# Reading the interface of a cytochrome c minibinder

The binder covers a surface of an Acidobacteriota cytochrome c made of two parts: a helical patch of aromatic and acidic side chains, and a pair of strands joined by a turn. The structures and binding effects described here all come from computation, not measurement.

Target sequence: MSRARRFPVLAAVVAAVALASCTGEETGPPFREVAGTRLLMASVMEPAADHLWASVGWIITPEGEEKIQPQTDEEWILVRNAAVTLAESGNLLMMDRRKMDDEDWIGWSRDLIDAGDAAMQAADARDVQGEQVYFACAGCHAQYWANDPNQFRQ

Starting binder, 90 residues: MKFRSHEELRAFAREAVRRGELSTREGLRRFAAEVLDRYPNATEAERRAMERAIREGAPEALQRRIAFLSLLLGGEPIRLPPMPPRPDLQ

Predicted complex (target, then binder):
């Protein structure tokens, strides 16, 4: 019995462990998607975006116009919370059963994350930043919804 | 003549409201068409979405599209008066 046999066996075992490690690298729990993309947009994303955009602007009335903006710390916290909801929704869009591809869908979803993060930081500075959110929404809709509006499941 | 500022758009909207033009579906559609025609640098996608809303949209969908164009012009949406309810749908 020689050290030469043990040496090749040890090398083979190390190689096998390395291969097993490479194939088992996935982390995190299995995610369970509750809503399809259409319902996610309607129930989570739309209400948050509407809150963000409605928090600042101009009300046009028969008497003239009134500039609106959040007035209290509590109102600003709600704007920040809407922004956080939108940012996290970008991660939800990238889950396996929602994403349409691993290319532009991911890019638009990350643009939404970036827009929500910017809106969250703006709300902390008492500013409402809604344009970047609009562009993220519109870009994805132009690519995936304009050509086939029924492709998204509930 | 294109809108040069958010103030011009708001002034146009105030005049339309003052004249009662936005209390009918037809008046709102004409207003939306004028806003689109005078909007600087509308993309093809934005133009198509507004044109579709003018043809087929409920009043609320048109008002939402106008709010989006106003947001892109000056960073702040405008909100128009709600459409009066139809008497026979009360």
């Amino acid at each position: 019995m020689s050290r030469a046999r043990r040496f090749p066996v040890l090398a083979a075992v190390v190689a096998a462990v390395a291969l097993a490690s490479c194939t088992g690298e996935e982390t995190g729990p299995p995610f369970r998607e509750v809503a399809g993309t259409r319902l996610l947009m309607a129930s989570v994303m739309e209400p948050a975006a509407d809150h963000l955009w409605a928090s600042v602007g101009w009300i046009i009335t028969p008497e003239g116009e009134e500039k609106i903006q959040p007035q209290t710390d509590e109102e600003w916290i709600l704007v920040r919370n809407a922004a956080v909801t939108l940012a996290e929704s970008g991660n939800l869009l990238m889950m396996d059963r929602r994403k349409m591809d691993d290319e532009d869908w991911i890019g638009w979803s990350r643009d939404l994350i970036d827009a929500g993060d910017a809106a969250m930081q703006a709300a902390d500075a008492r500013d409402v930043q809604g344009e970047q959110v609009y562009f993220a929404c519109a870009g994805c809709h132009a690519q995936y919804w304009a050509n086939d509006p029924n492709q998204f499941r509930q | 003549m294109k809108f040069r500022s958010h103030e011009e758009l708001r002034a146009f909207a105030r005049e339309a409201v003052r004249r009662g033009e936005l209390s009918t579906r037809e008046g709102l559609r004409r207003f939306a068409a004028e806003v689109l025609d005078r909007y600087p640098n509308a993309t093809e996608a934005e133009r198509r979405a507004m044109e579709r809303a003018i043809r087929e949209g409920a009043p609320e969908a048109l008002q939402r599209r106008i709010a989006f164009l106003s947001l892109l012009l000056g960073g702040e949406p405008i909100r128009l008066p709600p459409m009066p309810p139809r008497p026979d749908l009360q």

The binder's first helix lies against the target's Trp58, Ile60 and Glu65, and its fourth helix meets Trp53, Tyr134 and Phe135. The following loop pairs its backbone with the target's Trp58 and Ile60.

Every substitution is in the binder. Each candidate is built on the running best, initially the starting design, and its substitutions carry forward only if it is predicted to improve on it.

## 1. Positions 68 and 81

Could you say whether Phe68 to Arg with Pro81 to Ile favours binding? No, the prediction is strongly unfavourable.

Phe68 packs against the target's Trp53 and Tyr134, whereas arginine keeps only Trp53. Ile81 trades proline's packing on the target's Ile60 for a backbone hydrogen bond there and contact with Thr61. The pose shifts, perhaps because a charged group suits the aromatic patch poorly.

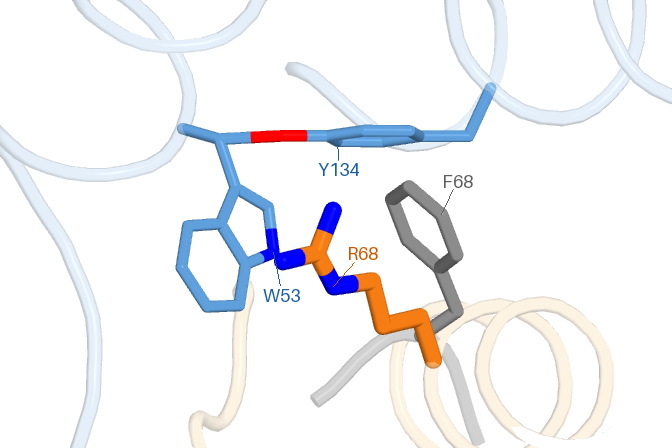
Phe68 to Arg beside Trp53 and Tyr134, with the old side chain gray, the new one orange and target residues blue. In every panel, a dashed line is a polar contact in that particular model; the description keeps to bonds found in a majority of the models.

## 2. Positions 75 and 78

Will Gly75 to Asn with Ile78 to Leu let the binder engage more strongly? No, much less strongly, in the model.

Both positions start with only glancing contact. Asn75 adds a hydrogen bond to the backbone of the target's Glu131, and Leu78 settles against its Ile60. These gains do not explain the decline, though losing glycine's flexibility might strain the loop.

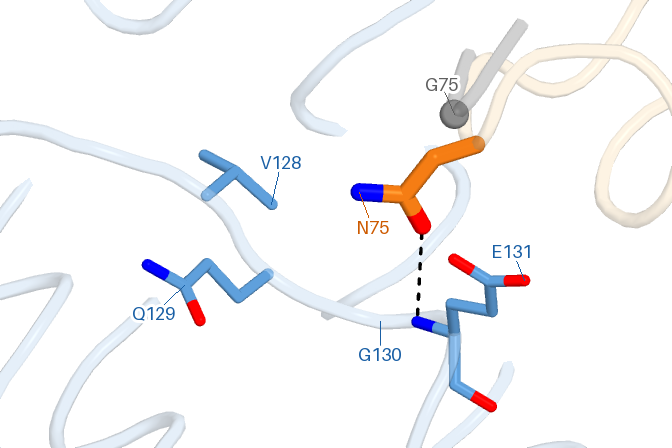
Gly75 to Asn near the target's Val128, Gln129, Gly130 and Glu131.

## 3. Positions 46 and 79

Would Glu46 to Phe with Arg79 to Tyr strengthen the grip? No, the predicted grip weakens.

Position 46, in the third helix, hardly reaches the target either way. Tyr79 keeps arginine's hydrogen bonds and adds contacts with the target's Trp53 and Gly57, but the binder's Leu80 comes off Ile60. That lost packing may contribute.

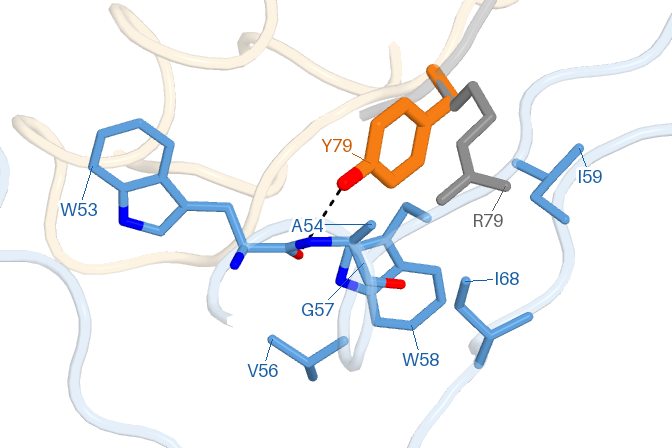
Arg79 to Tyr among the target's Trp53, Ala54, Gly57 and Trp58.

## 4. Positions 64 and 77

Is Arg64 to Tyr with Pro77 to Ser a favourable change? No, it is computed to be unfavourable.

Arg64 forms a salt bridge with the target's Asp50, which neutral tyrosine only brushes. Ser77 retains the backbone hydrogen bond to the target's Trp58. The missing charge and a looser loop are both plausible costs.

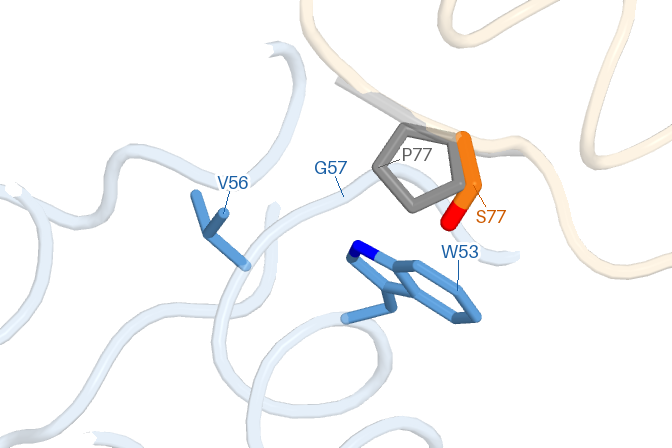
Pro77 to Ser beside the target's Trp53, Val56 and Gly57.

## 5. Positions 10 and 68

Will Arg10 to His with Phe68 to Asn make the binder hold more strongly? No, its predicted hold is far weaker.

Arg10 lies against the target's Trp58 and forms a salt bridge with Glu65. Histidine is shorter and mostly neutral, while asparagine offers little to the aromatic patch. No reliable pose emerges, so new contacts cannot be read.

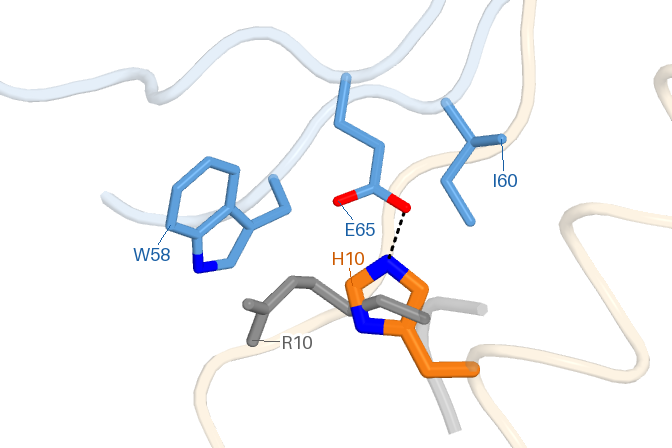
Arg10 to His near the target's Trp58, Ile60 and Glu65.

## 6. Positions 68 and 78

Would Phe68 to Arg with Ile78 to Phe tighten the grip? No, modelled binding weakens sharply.

The ring that meets the target's Trp53 and Tyr134 is removed again, and a bulkier residue enters the loop beside its Trp58 and Ile60. The binder's placement becomes uncertain. Arg68 has now fared badly with two different partners, which casts suspicion on it.

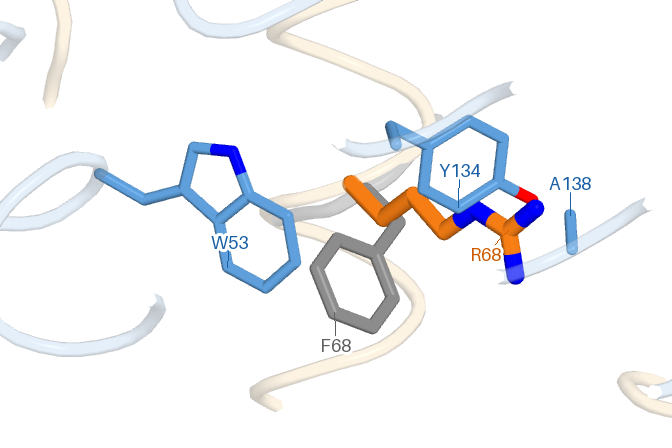
Phe68 to Arg, laid onto the earlier design's pose, near the target's Trp53, Tyr134 and Ala138.

## 7. Positions 10 and 80

Can you tell whether Arg10 to Gln with Leu80 to Arg favours binding? No such benefit is predicted: the change is very unfavourable.

Glutamine cannot form a salt bridge with the target's Glu65, and Arg80 puts a charge where leucine covered its nonpolar Ile60. Either could matter, but the pose is too uncertain to show how.

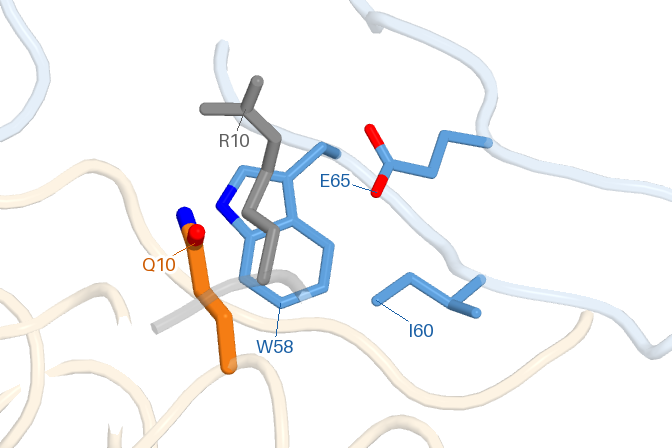
Arg10 to Gln near the target's Trp58, Ile60 and Glu65.

## 8. Positions 77 and 80

Will Pro77 to Gly with Leu80 to Val engage the target more strongly? No, less strongly, by prediction.

Gly77 keeps the backbone bond to the target's Trp58, but the shorter Val80 scarcely reaches its Ile60. As with serine earlier, the bond survives while proline's rigidity goes, which may make the loop costlier to hold in place.

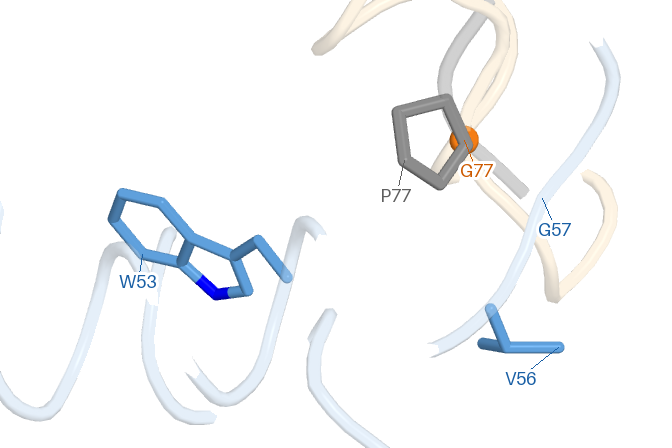
Pro77 to Gly beside the target's Trp53, Val56 and Gly57.

## 9. Positions 6 and 10

Would His6 to Gln with Arg10 to Glu strengthen the hold? No, the computed hold weakens greatly.

Both original residues rest on the target's Trp58. Gln6 gives up a ring, and Glu10 would face the target's Glu65 with a like charge. Repulsion is a reasonable guess, although there is no trustworthy pose to check.

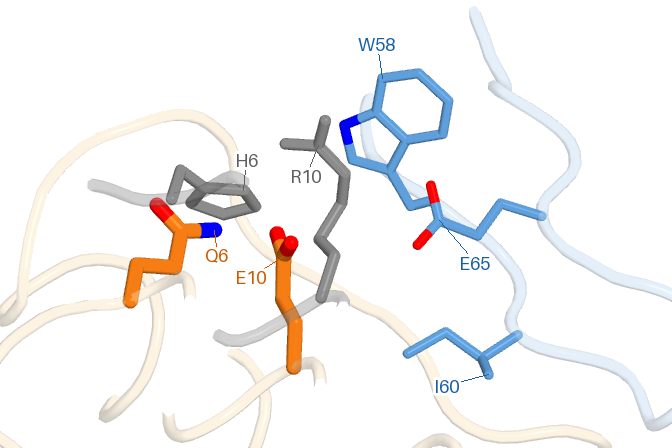
His6 to Gln and Arg10 to Glu near the target's Trp58, Ile60 and Glu65.

## 10. Positions 10 and 68

Would you call Arg10 to Phe with Phe68 to Tyr favourable? No, the model finds it highly unfavourable.

Phe10 packs on the target's Trp58, Ile60 and Glu65 without the salt bridge, and Tyr68 still meets Trp53 and Tyr134. The binder's Ala13 and Leu80 both leave Ile60. Packing at position 10 seems a poor replacement for charge, though the added hydroxyl at 68 may also cost something.

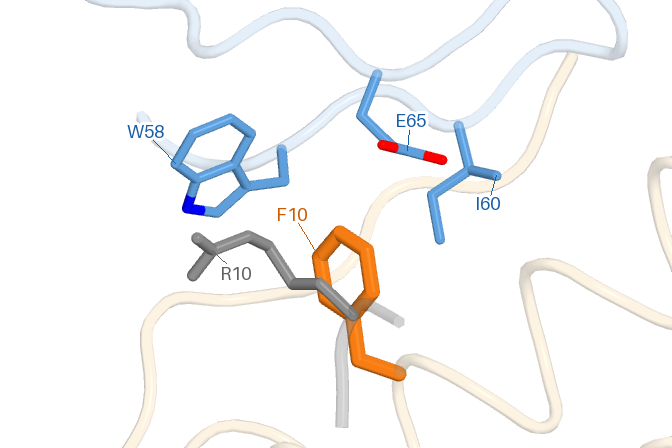
Arg10 to Phe against the target's Trp58, Ile60 and Glu65.

## 11. Positions 68 and 71

Will Phe68 to Met with Leu71 to Met give stronger engagement? No, it is expected to be weaker.

Both methionines pack on the target's Trp53 and Tyr134, with position 71 giving up Glu131. The decline is milder than in the other candidates altering Phe68, suggesting that flexible nonpolar chains partly fill the role.

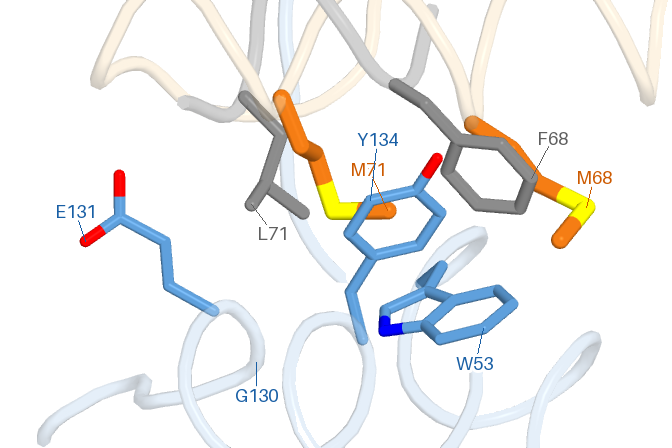
Phe68 to Met and Leu71 to Met among the target's Trp53, Gly130, Glu131 and Tyr134.

## 12. Positions 10 and 68

Would Arg10 to Trp with Phe68 to Val improve the grip? No, predicted binding falls steeply.

Tryptophan offers the target's Glu65 no charge, and valine is probably too short to span its Trp53 and Tyr134. The model cannot place this binder with confidence, so both explanations are tentative.

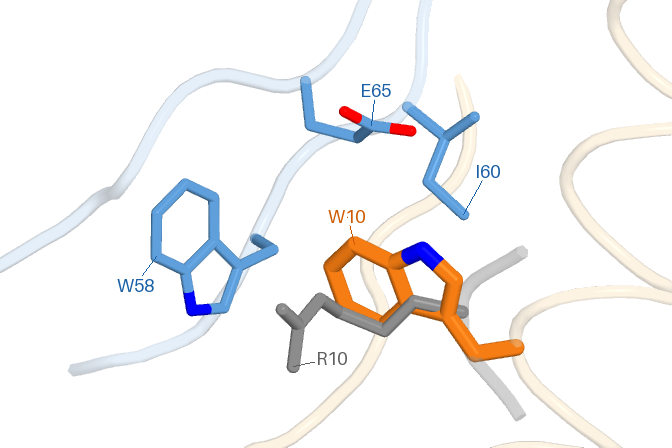
Arg10 to Trp near the target's Trp58, Ile60 and Glu65.

## 13. Positions 72 and 80

Could you say whether Leu72 to Tyr with Leu80 to Val is a favourable change? No, it is unfavourable in the model.

Tyr72 keeps leucine's contacts with the target's Tyr134 and Phe135, while Val80 again only grazes Ile60. Despite new packing elsewhere, the binder's Leu71 leaves Trp53 and its Glu76 loses a hydrogen bond to Trp58. The larger ring may disturb its neighbours.

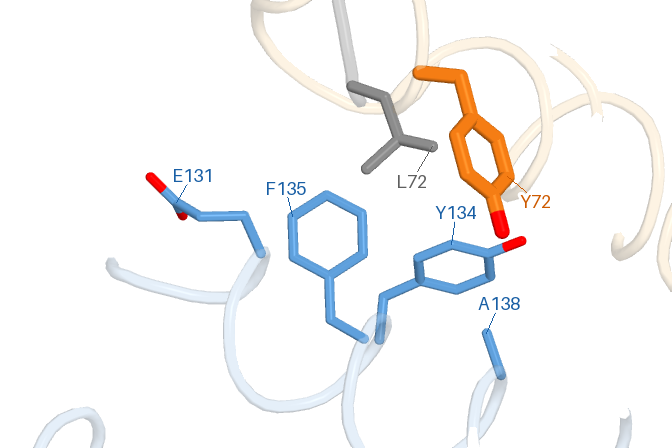
Leu72 to Tyr against the target's Glu131, Tyr134, Phe135 and Ala138.

## 14. Positions 14 and 64

Will Arg14 to Lys with Arg64 to Lys let the binder engage more strongly? Yes, more strongly, by prediction.

Lys14 preserves the salt bridge with the target's Glu65 and adds packing on Ile60. Lys64 pairs with both the target's Glu46 and Asp50, where arginine reached only Asp50. Keeping the charge on a slimmer side chain may improve the fit, though neither substitution is tested alone. Both carry forward into the new running best.

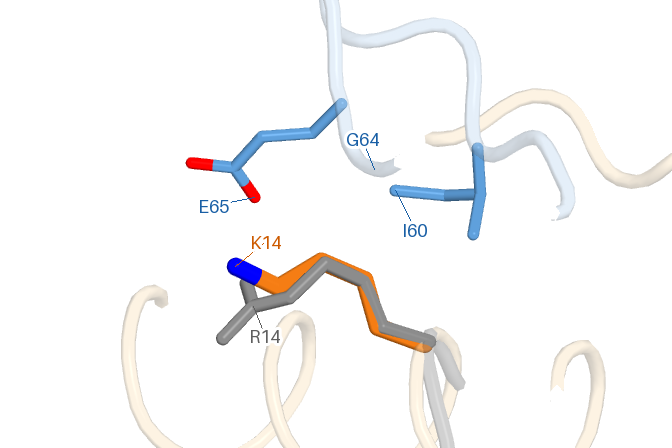
Arg14 to Lys beside the target's Ile60, Gly64 and Glu65.

## 15. Positions 72 and 79

Would Leu72 to Ile with Arg79 to His strengthen the grip? Yes, it strengthens predicted binding.

Ile72 stays on the target's Tyr134 and Phe135 but releases Glu131. His79 keeps the backbone pairing, moves its other hydrogen bond from the target's Ala54 to Val56, and packs on Ala54, Trp58 and Ile59. The binder's Ile78 gains contact with Ile60 as Ala13 loses it. A compact ring may nestle here better than arginine or tyrosine, but the gain belongs to the pair, and both carry forward.

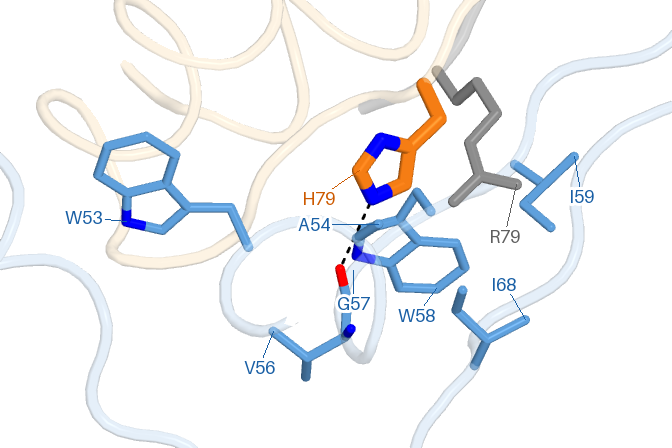
Arg79 to His among the target's Ala54, Val56, Trp58 and Ile59.

## What this target wants from a binder

The best design overall combines Lys14, Lys64, Ile72 and His79. It is predicted to bind far better than the start, with a confidently modelled interface.

Final binder: MKFRSHEELRAFAKEAVRRGELSTREGLRRFAAEVLDRYPNATEAERRAMERAIREGAPEALQKRIAFLSLILGGEPIHLPPMPPRPDLQ

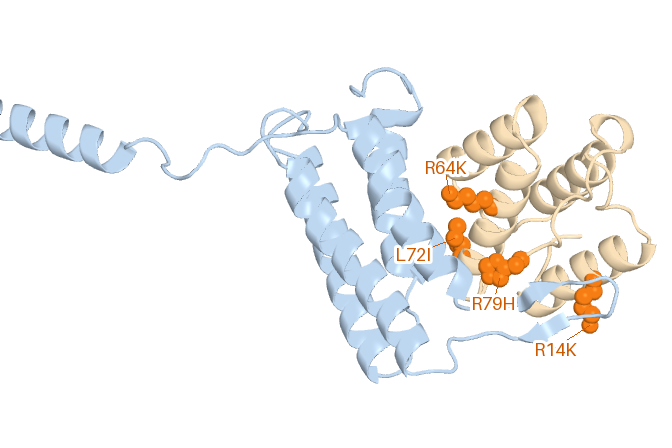
The final complex, with the target pale blue, the binder pale orange and side chains that differ from the start as orange spheres.

The predictions favour positive charges facing the target's acids: binder Arg10 and Lys14 at Glu65, and Lys64 at Glu46 and Asp50. They favour nonpolar packing, with Phe68 across the target's Trp53 and Tyr134, Ile72 on Tyr134 and Phe135, and Val17 and Ile78 on Ile60. In the loop, they favour Pro77 and His79 pairing with the target's strand, alongside Glu76 bridging to its Lys67.

They argue against replacing Arg10, Phe68 or Pro77, removing the charge at 64, or shortening or charging Leu80. Because substitutions always come in pairs, each of these preferences remains an inference.